User: How does this starting design, a 92-residue minibinder, sit on its target, a bacterial DUF3343 domain-containing protein?

Target: MKEYLFLFHSTVGVIQTRKALQAAGMTFRVSDIPRDLRGGCGLCIWLTCPPGEEIQWVIPGHTESVYCQQDGGWRCIAHYGISPR

Starting design: SKRVTLREARDFLEKNLGDEHRGMIAKLAKILEKFGKKEFSKEDAYFATLDLIDDQLTYAAKHAGPHAPEAEQRVLDLGDAILAAIKALFAQ

Predicted starting complex, target first:
Amino acid sequence: MKEYLFLFHSTVGVIQTRKALQAAGMTFRVSDIPRDLRGGCGLCIWLTCPPGEEIQWVIPGHTESVYCQQDGGWRCIAHYGISPR
Amino acid sequence: SKRVTLREARDFLEKNLGDEHRGMIAKLAKILEKFGKKEFSKEDAYFATLDLIDDQLTYAAKHAGPHAPEAEQRVLDLGDAILAAIKALFAQ
């Protein structure tokens, strides 16, 4: 089991991802974004799951980035930044 | 840290969301009162707020018929405003 941090472009992503995780019975929590990270939405989701299972919870257009917990912080494993368009 | 009263939470939300959302504001103010009483953490308050928004989405989906997508979008837009207001309150 590893802990992953999901950041979102907007509240839509938080709501949809939370509903999917809750329906699947996954272990997760919602919180403010850590001070050393920045995102479009001010909320993030911490997901605990086996490595490799985290990517299935990405929602194109809503998930901004995914971080994996590592010694001394977080490592970005995926980023879906909104271009200016 | 300063405790948030129900009246203070309601007044803050009315100022930030407008008074046309009085029913929603009353429910949100109760969530914030529990936070101020330390019965809820910030995470608990965010979780309860998301539950409330989701209940409104379910209601919109059930009652708006062919207009459900538009009604759902309005609930999501309100949800963004609600979370921004609550985050601003927590930053004070």

Expert: All structures and binding outcomes here are computed, not measured. Binder helix 3 does most of the touching: Y46, F47, L50, D51, I53 and D54 lie across a target helix bearing V14, I15, R18 and K19 and strands bearing V30, D32 and L43. From binder helix 4, L76, D80, L83 and K87 reach target T11, V12, G42 and L43. Each round mutates the reference, meaning the best design so far, and is compared with it.

User: What happens with K42R+D80N+K87D?

Expert: Binder K42 grazes target D32, D80 hydrogen-bonds to target T11, and K87 rests on target G42. The variant is inferior by the score and has no reliable predicted placement. An acid at 87 might repel target D32, but the three effects cannot be separated.

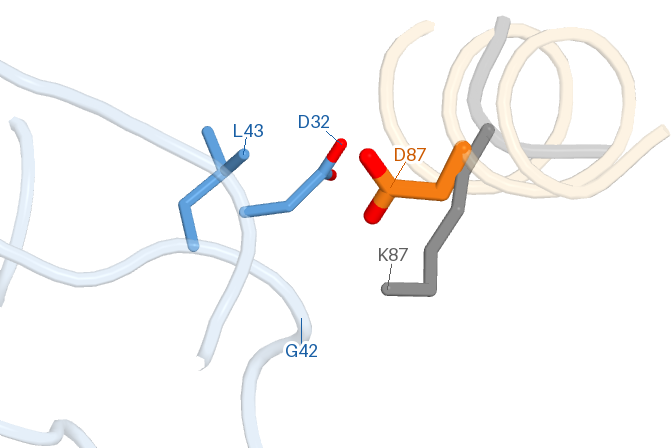
K87D near target D32, G42 and L43, overlaid on the reference pose, with the old side chain gray, the new one orange and target residues blue. These views use one predicted model apiece and draw its polar contacts as dashes; the description keeps to bonds found in a majority of the models.

User: And D54A alone?

Expert: Binder D54 forms a salt bridge with target K19. By the score, alanine is inferior, and the binder's position becomes uncertain. A lone methyl group may offer too little at this polar edge.

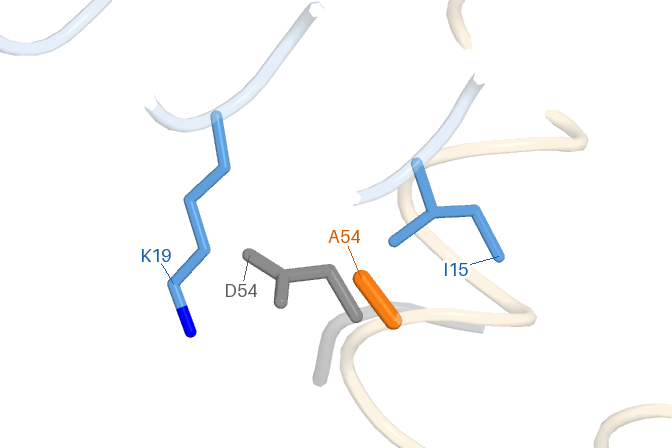
D54A with target I15 and K19.

User: What about E43W+Y46H+D80T?

Expert: Binder E43 brushes target R29 and V30, Y46 hydrogen-bonds to target D32 and leans on target L43, and D80 holds target T11. This combination is inferior by the score. No dependable complex emerges, so the cause stays open.

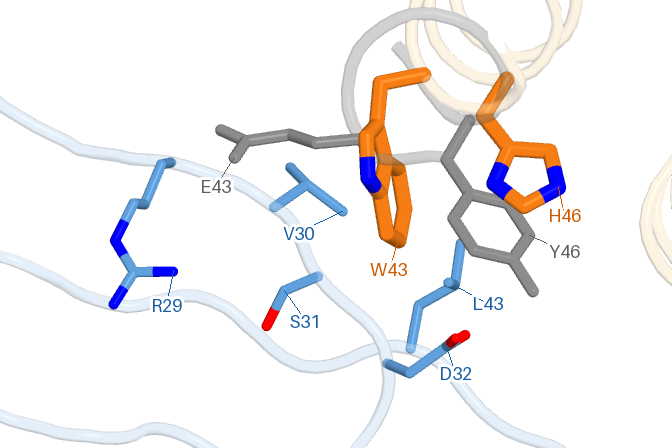
E43W and Y46H with target R29, V30, S31, D32 and L43.

User: What does F47N do?

Expert: Binder F47, on helix 3, lies against target R18 and F28. The mutant is far superior by the score and becomes the reference. N47 hydrogen-bonds to target R18 through both side chain and backbone. Elsewhere, binder K87 gains a salt bridge to target D32, while L50 loses touch with target I15. Arginine is rich in hydrogen-bond donors, so a compact amide probably suits it better than a phenyl ring.

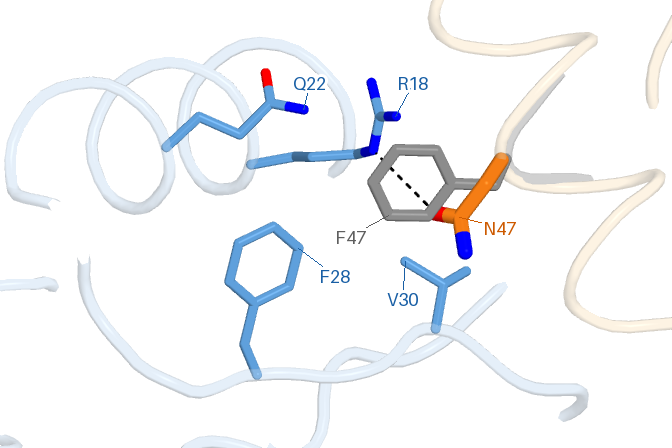
F47N with target R18, Q22, F28 and V30.

User: How does Y46F compare?

Expert: It removes the hydroxyl from binder Y46, which hydrogen-bonds to target D32. The two designs are about level by the score, so tyrosine stays. F46 contacts target S31, D32 and L43, and binder L50 adds target I15 and L43, but K87 loses its salt bridge. Extra packing may offset the lost polar contacts.

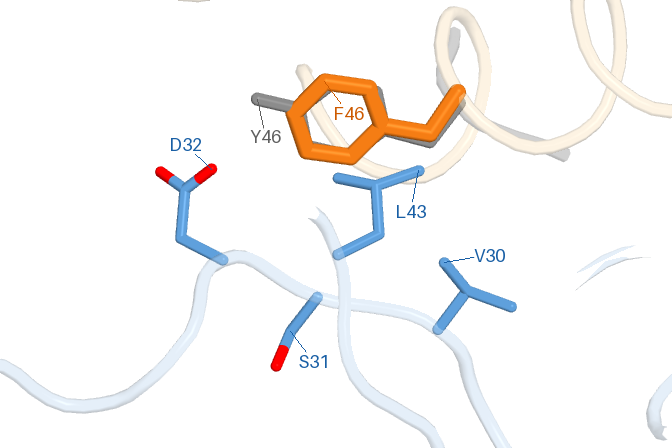
Y46F with target V30, S31, D32 and L43.

User: What comes of K42Y+E43Q+I53F?

Expert: In this reference, binder K42 pairs with target D32, E43 skims target R29 and V30, and I53 sits on target I15. The result is far inferior by the score, with no trustworthy placement. Losing a charge pair or crowding target I15 could each contribute.

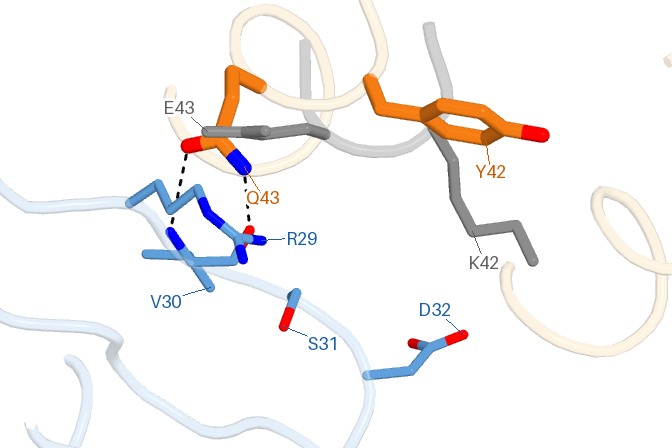
E43Q and K42Y with target R29, V30, S31 and D32.

User: And D54T?

Expert: Binder D54 still has its salt bridge to target K19. The score is essentially unchanged, and the reference stands. T54 only grazes target I15, and binder K87 loses its bridge to target D32. The pairing with target K19 thus seems dispensable here. Threonine may preserve something alanine cannot, or N47 may make the design more tolerant.

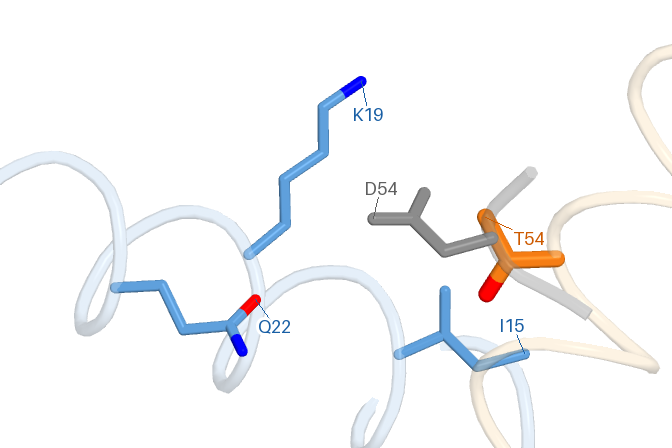
D54T with target I15, K19 and Q22.

User: What happens with L50E?

Expert: Binder L50 sits mid-interface against target V14, R18 and V30. Glutamate is far inferior by the score. The binder adopts a different pose, in which E50 has no lasting target contact. Burying a charge on this largely nonpolar patch is probably too costly, even with an arginine nearby.

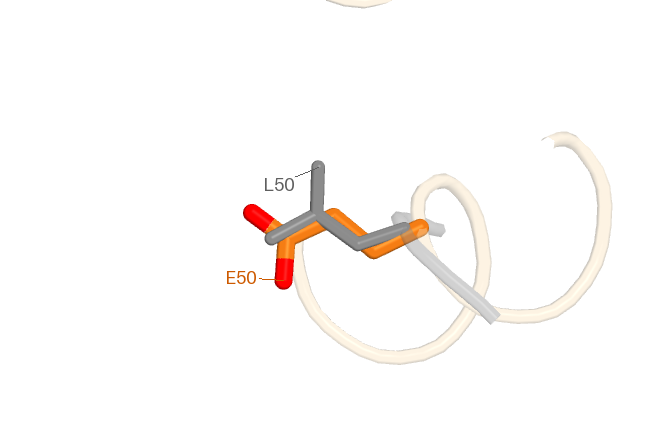
L50E, with the reference binder overlaid on the variant's pose and no target residue drawn.

User: How about N47M?

Expert: Binder N47 hydrogen-bonds to target R18. By the score, methionine is inferior. M47 settles against target F28 and V30 without those bonds. Together with the original phenylalanine, this suggests that polar pairing is worth more here than hydrophobic bulk.

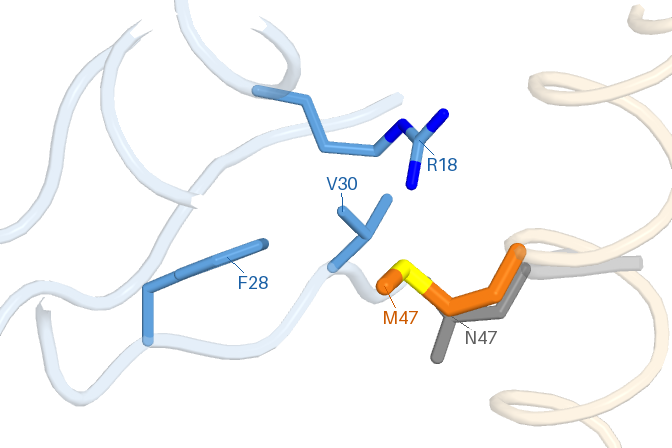
N47M with target R18, F28 and V30.

User: What does G79S change?

Expert: Binder G79, on helix 4, only just reaches target T11. The round is a near tie by the score, and glycine is kept. S79 lightly brushes target T11 and I15, apparently too lightly to matter.

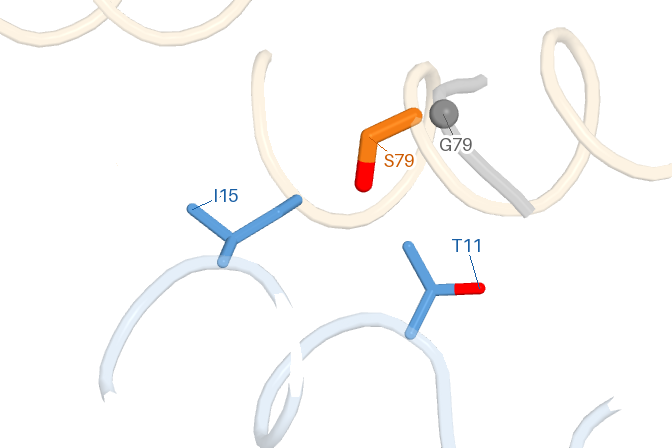
G79S with target T11 and I15.

User: What about K42H+L50E+D80M?

Expert: Binder K42 bridges to target D32, L50 covers target V14, R18 and V30, and D80 bonds to target T11. The variant is far inferior by the score and cannot be placed reliably. L50E did comparable harm alone, so it may be explanation enough.

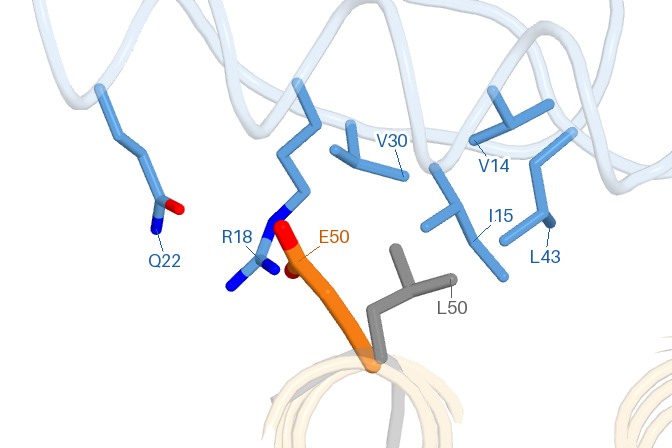
L50E overlaid on the reference pose, with target V14, I15, R18, Q22, V30 and L43.

User: And E43L+N47I+D80F?

Expert: Binder E43 lies loosely beside target R29 and V30, while N47 and D80 hydrogen-bond to target R18 and T11, respectively. By the score this set is far inferior, and its binding geometry is unresolved. Isoleucine and phenylalanine side chains cannot make those hydrogen bonds, a plausible cause.

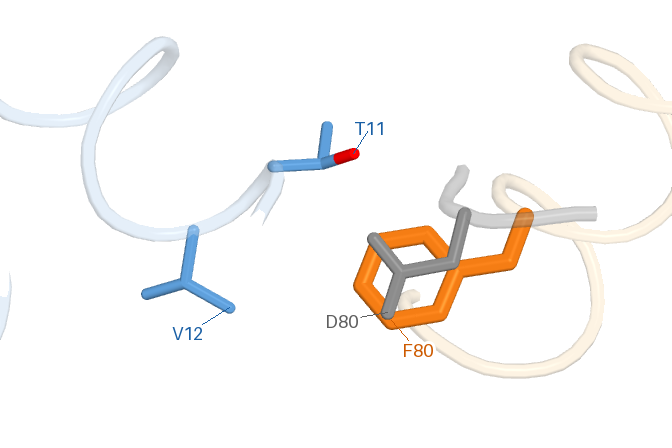
D80F with target T11 and V12.

User: How does E43H+L50G+K87L fare?

Expert: Binder E43 skirts target R29 and V30, L50 fills the central patch, and K87 engages target D32 and the backbone of target G42. The design is far inferior by the score, without a convincing complex. Glycine probably empties the patch and loosens helix 3, though its effect is not isolated.

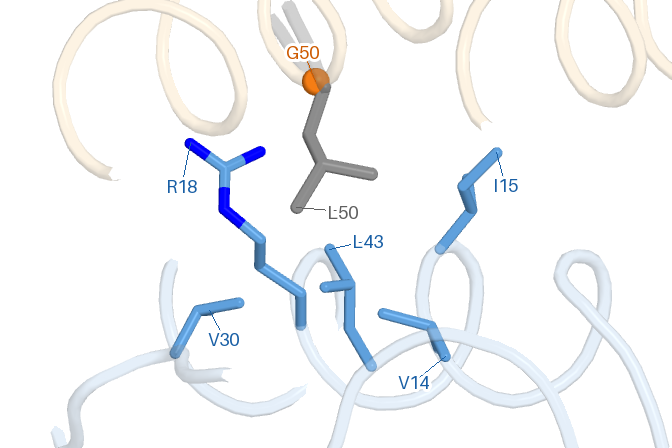
L50G overlaid on the reference pose, with target V14, I15, R18, V30 and L43.

User: What comes of Y46D+E72R+D80N?

Expert: Binder Y46 touches target D32 and L43, E72 on helix 4 has no persistent partner, and D80 bonds to both side chain and backbone of target T11. This variant is far superior by the score, so all three mutations join N47 in the reference.

D46 rests on target L43, close to the like charge of target D32. R72 makes no regular target contact, and N80 keeps a hydrogen bond to target T11. Binder L50 spreads onto target I15 and L43, and N47 adds packing against target R18. Meanwhile, binder L83 leaves target T11, and K87 loses its salt bridge and backbone hydrogen bond. Closer central packing may help, but similar gains accompany Y46F without benefit. The contacts do not really explain the gain, and no single mutation can take credit.

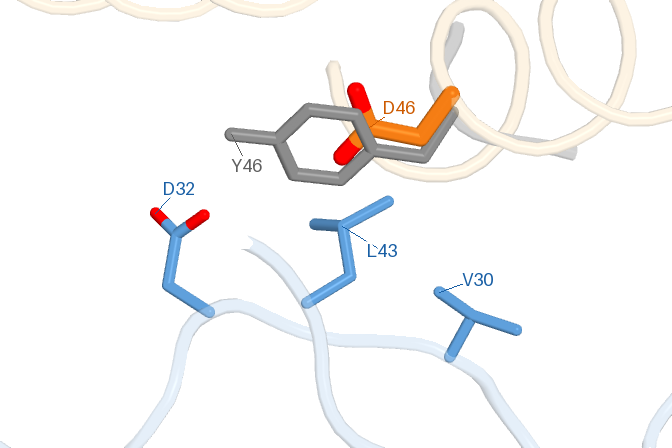
Y46D with target V30, D32 and L43.

User: What happens with E43K+L50Y+D54S?

Expert: Binder E43 grazes target R29 and V30, L50 now contacts target V14, I15, R18, V30 and L43, and D54 meets target I15 and K19. The outcome is far inferior by the score, with no clear docking. Tyrosine may be too large for the central site, although the accompanying charge changes could also matter.

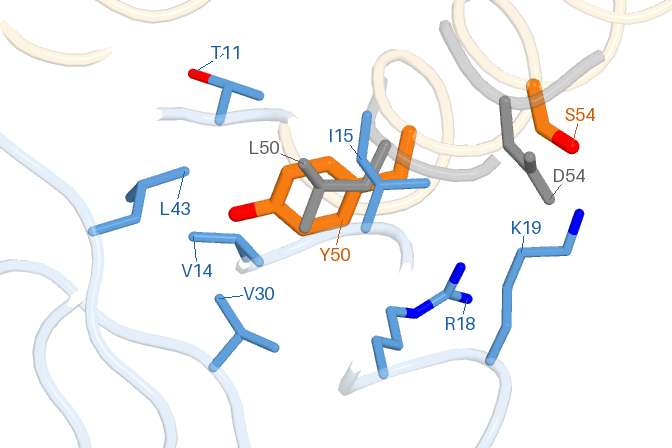
L50Y and D54S with target T11, V14, I15, R18, K19, V30 and L43.

User: And L50F+I53Q+D54P?

Expert: Binder L50, I53 and D54 all lie against target I15, with D54 also pairing with target K19. By the score, the trio is far inferior, and its placement is uncertain. Proline likely distorts helix 3, while a rigid ring and a polar glutamine could spoil the nonpolar fit.

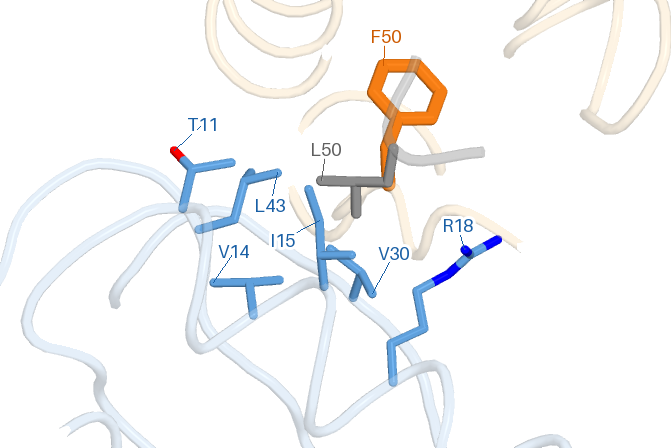
L50F overlaid on the reference pose, with target T11, V14, I15, R18, V30 and L43.

User: What about E43D+D46F+L57M?

Expert: Binder E43 brushes target R29 and V30, D46 leans on target L43, and L57 just reaches target I15. This design is far inferior by the score. D43 grazes target V30, F46 contacts target S31, D32 and L43, and M57 meets target V12. Binder K87 gains contacts too, but N47 loses its backbone hydrogen bond to target R18. The larger side chains may nudge helix 3 out of its preferred seat, so added contacts need not mean stronger predicted binding.

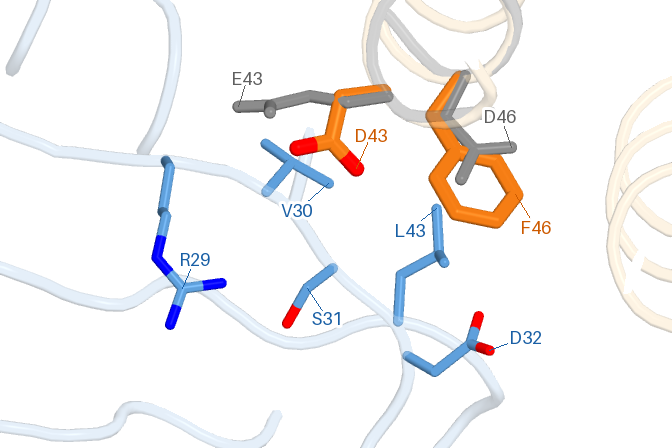
D46F and E43D with target R29, V30, S31, D32 and L43.

User: How does L50I+N80E+A85V compare?

Expert: Binder L50 occupies the central patch, N80 bonds to target T11, and A85 has no stable target contact. The variant is inferior by the score. I50 keeps target I15, R18 and V30 but misses V14 and L43. Binder E80 bonds to and rests on target T11, V85 stays uninvolved, and N47 loses its backbone bond to target R18. Isoleucine's branching near the backbone may fill the site less well, though the other mutations could contribute.

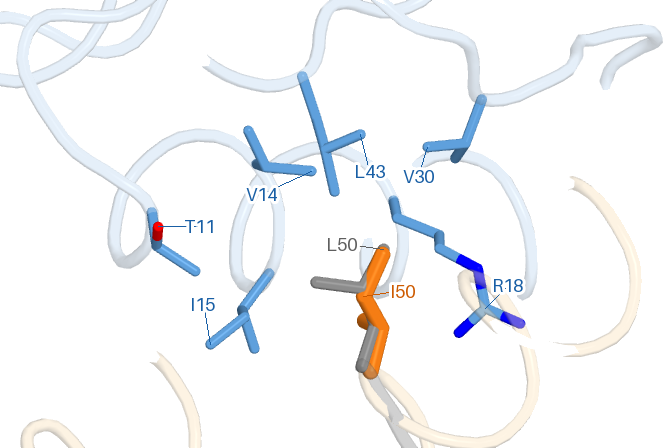
L50I with target T11, V14, I15, R18, V30 and L43.

User: And L50M alone?

Expert: Binder L50 touches target V14, I15, R18, V30 and L43. Methionine is inferior by the score. M50 retains all but target V14, while binder D46 and N47 lose their packing against target L43 and R18, respectively. Shape, as well as hydrophobicity, appears to count here.

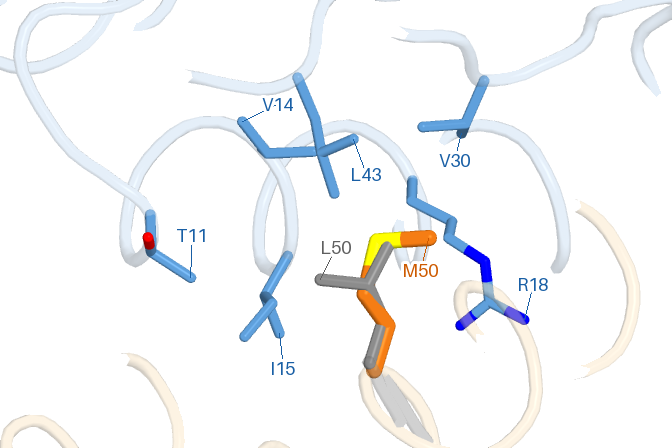
L50M with target T11, V14, I15, R18, V30 and L43.

User: Which design is best overall?

Expert: The one carrying Y46D+F47N+E72R+D80N. It is far superior to the start by the score, and its interface is predicted with confidence.

Final design: SKRVTLREARDFLEKNLGDEHRGMIAKLAKILEKFGKKEFSKEDADNATLDLIDDQLTYAAKHAGPHAPEARQRVLDLGNAILAAIKALFAQ

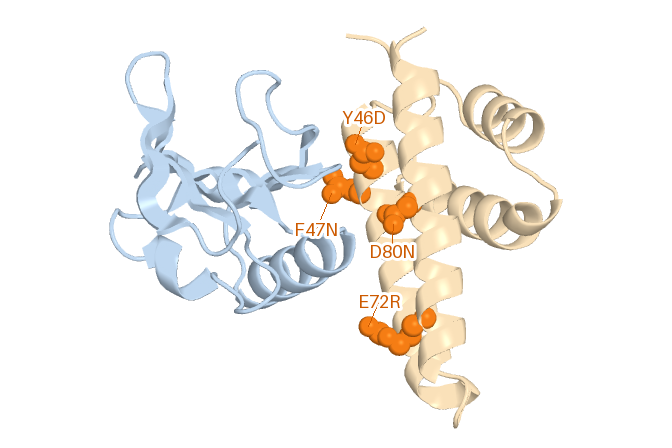
The whole final complex, target pale blue and binder pale orange, with side chains that differ from the start as orange spheres.

User: What does this target want from a binder?

Expert: The predictions favor a close-fitting hydrophobic center with polar partners around it. At binder position 50 they favor leucine, which spans target V14, I15, R18, V30 and L43. At 47 they favor asparagine, which hydrogen-bonds to target R18 beside the salt bridge from binder D51. Binder I53, L76 and L83 add nonpolar contacts with target I15, V12 and L43, though neither these three nor D51 is varied alone.

The best design also has a small hydrogen-bonding residue at 80 facing target T11, and lysine at 42 facing target D32. Its D46, R72 and N80 are supported only as a group. There is some latitude at binder 54, which accepts threonine once N47 is present, and at 79, which accepts serine.

The predictions argue against an acid or a differently shaped hydrophobe at 50, and against nonpolar side chains at 47. Less directly, the combined mutations warn against glycine or rings at 50, proline within helix 3, and large nonpolar residues at 80.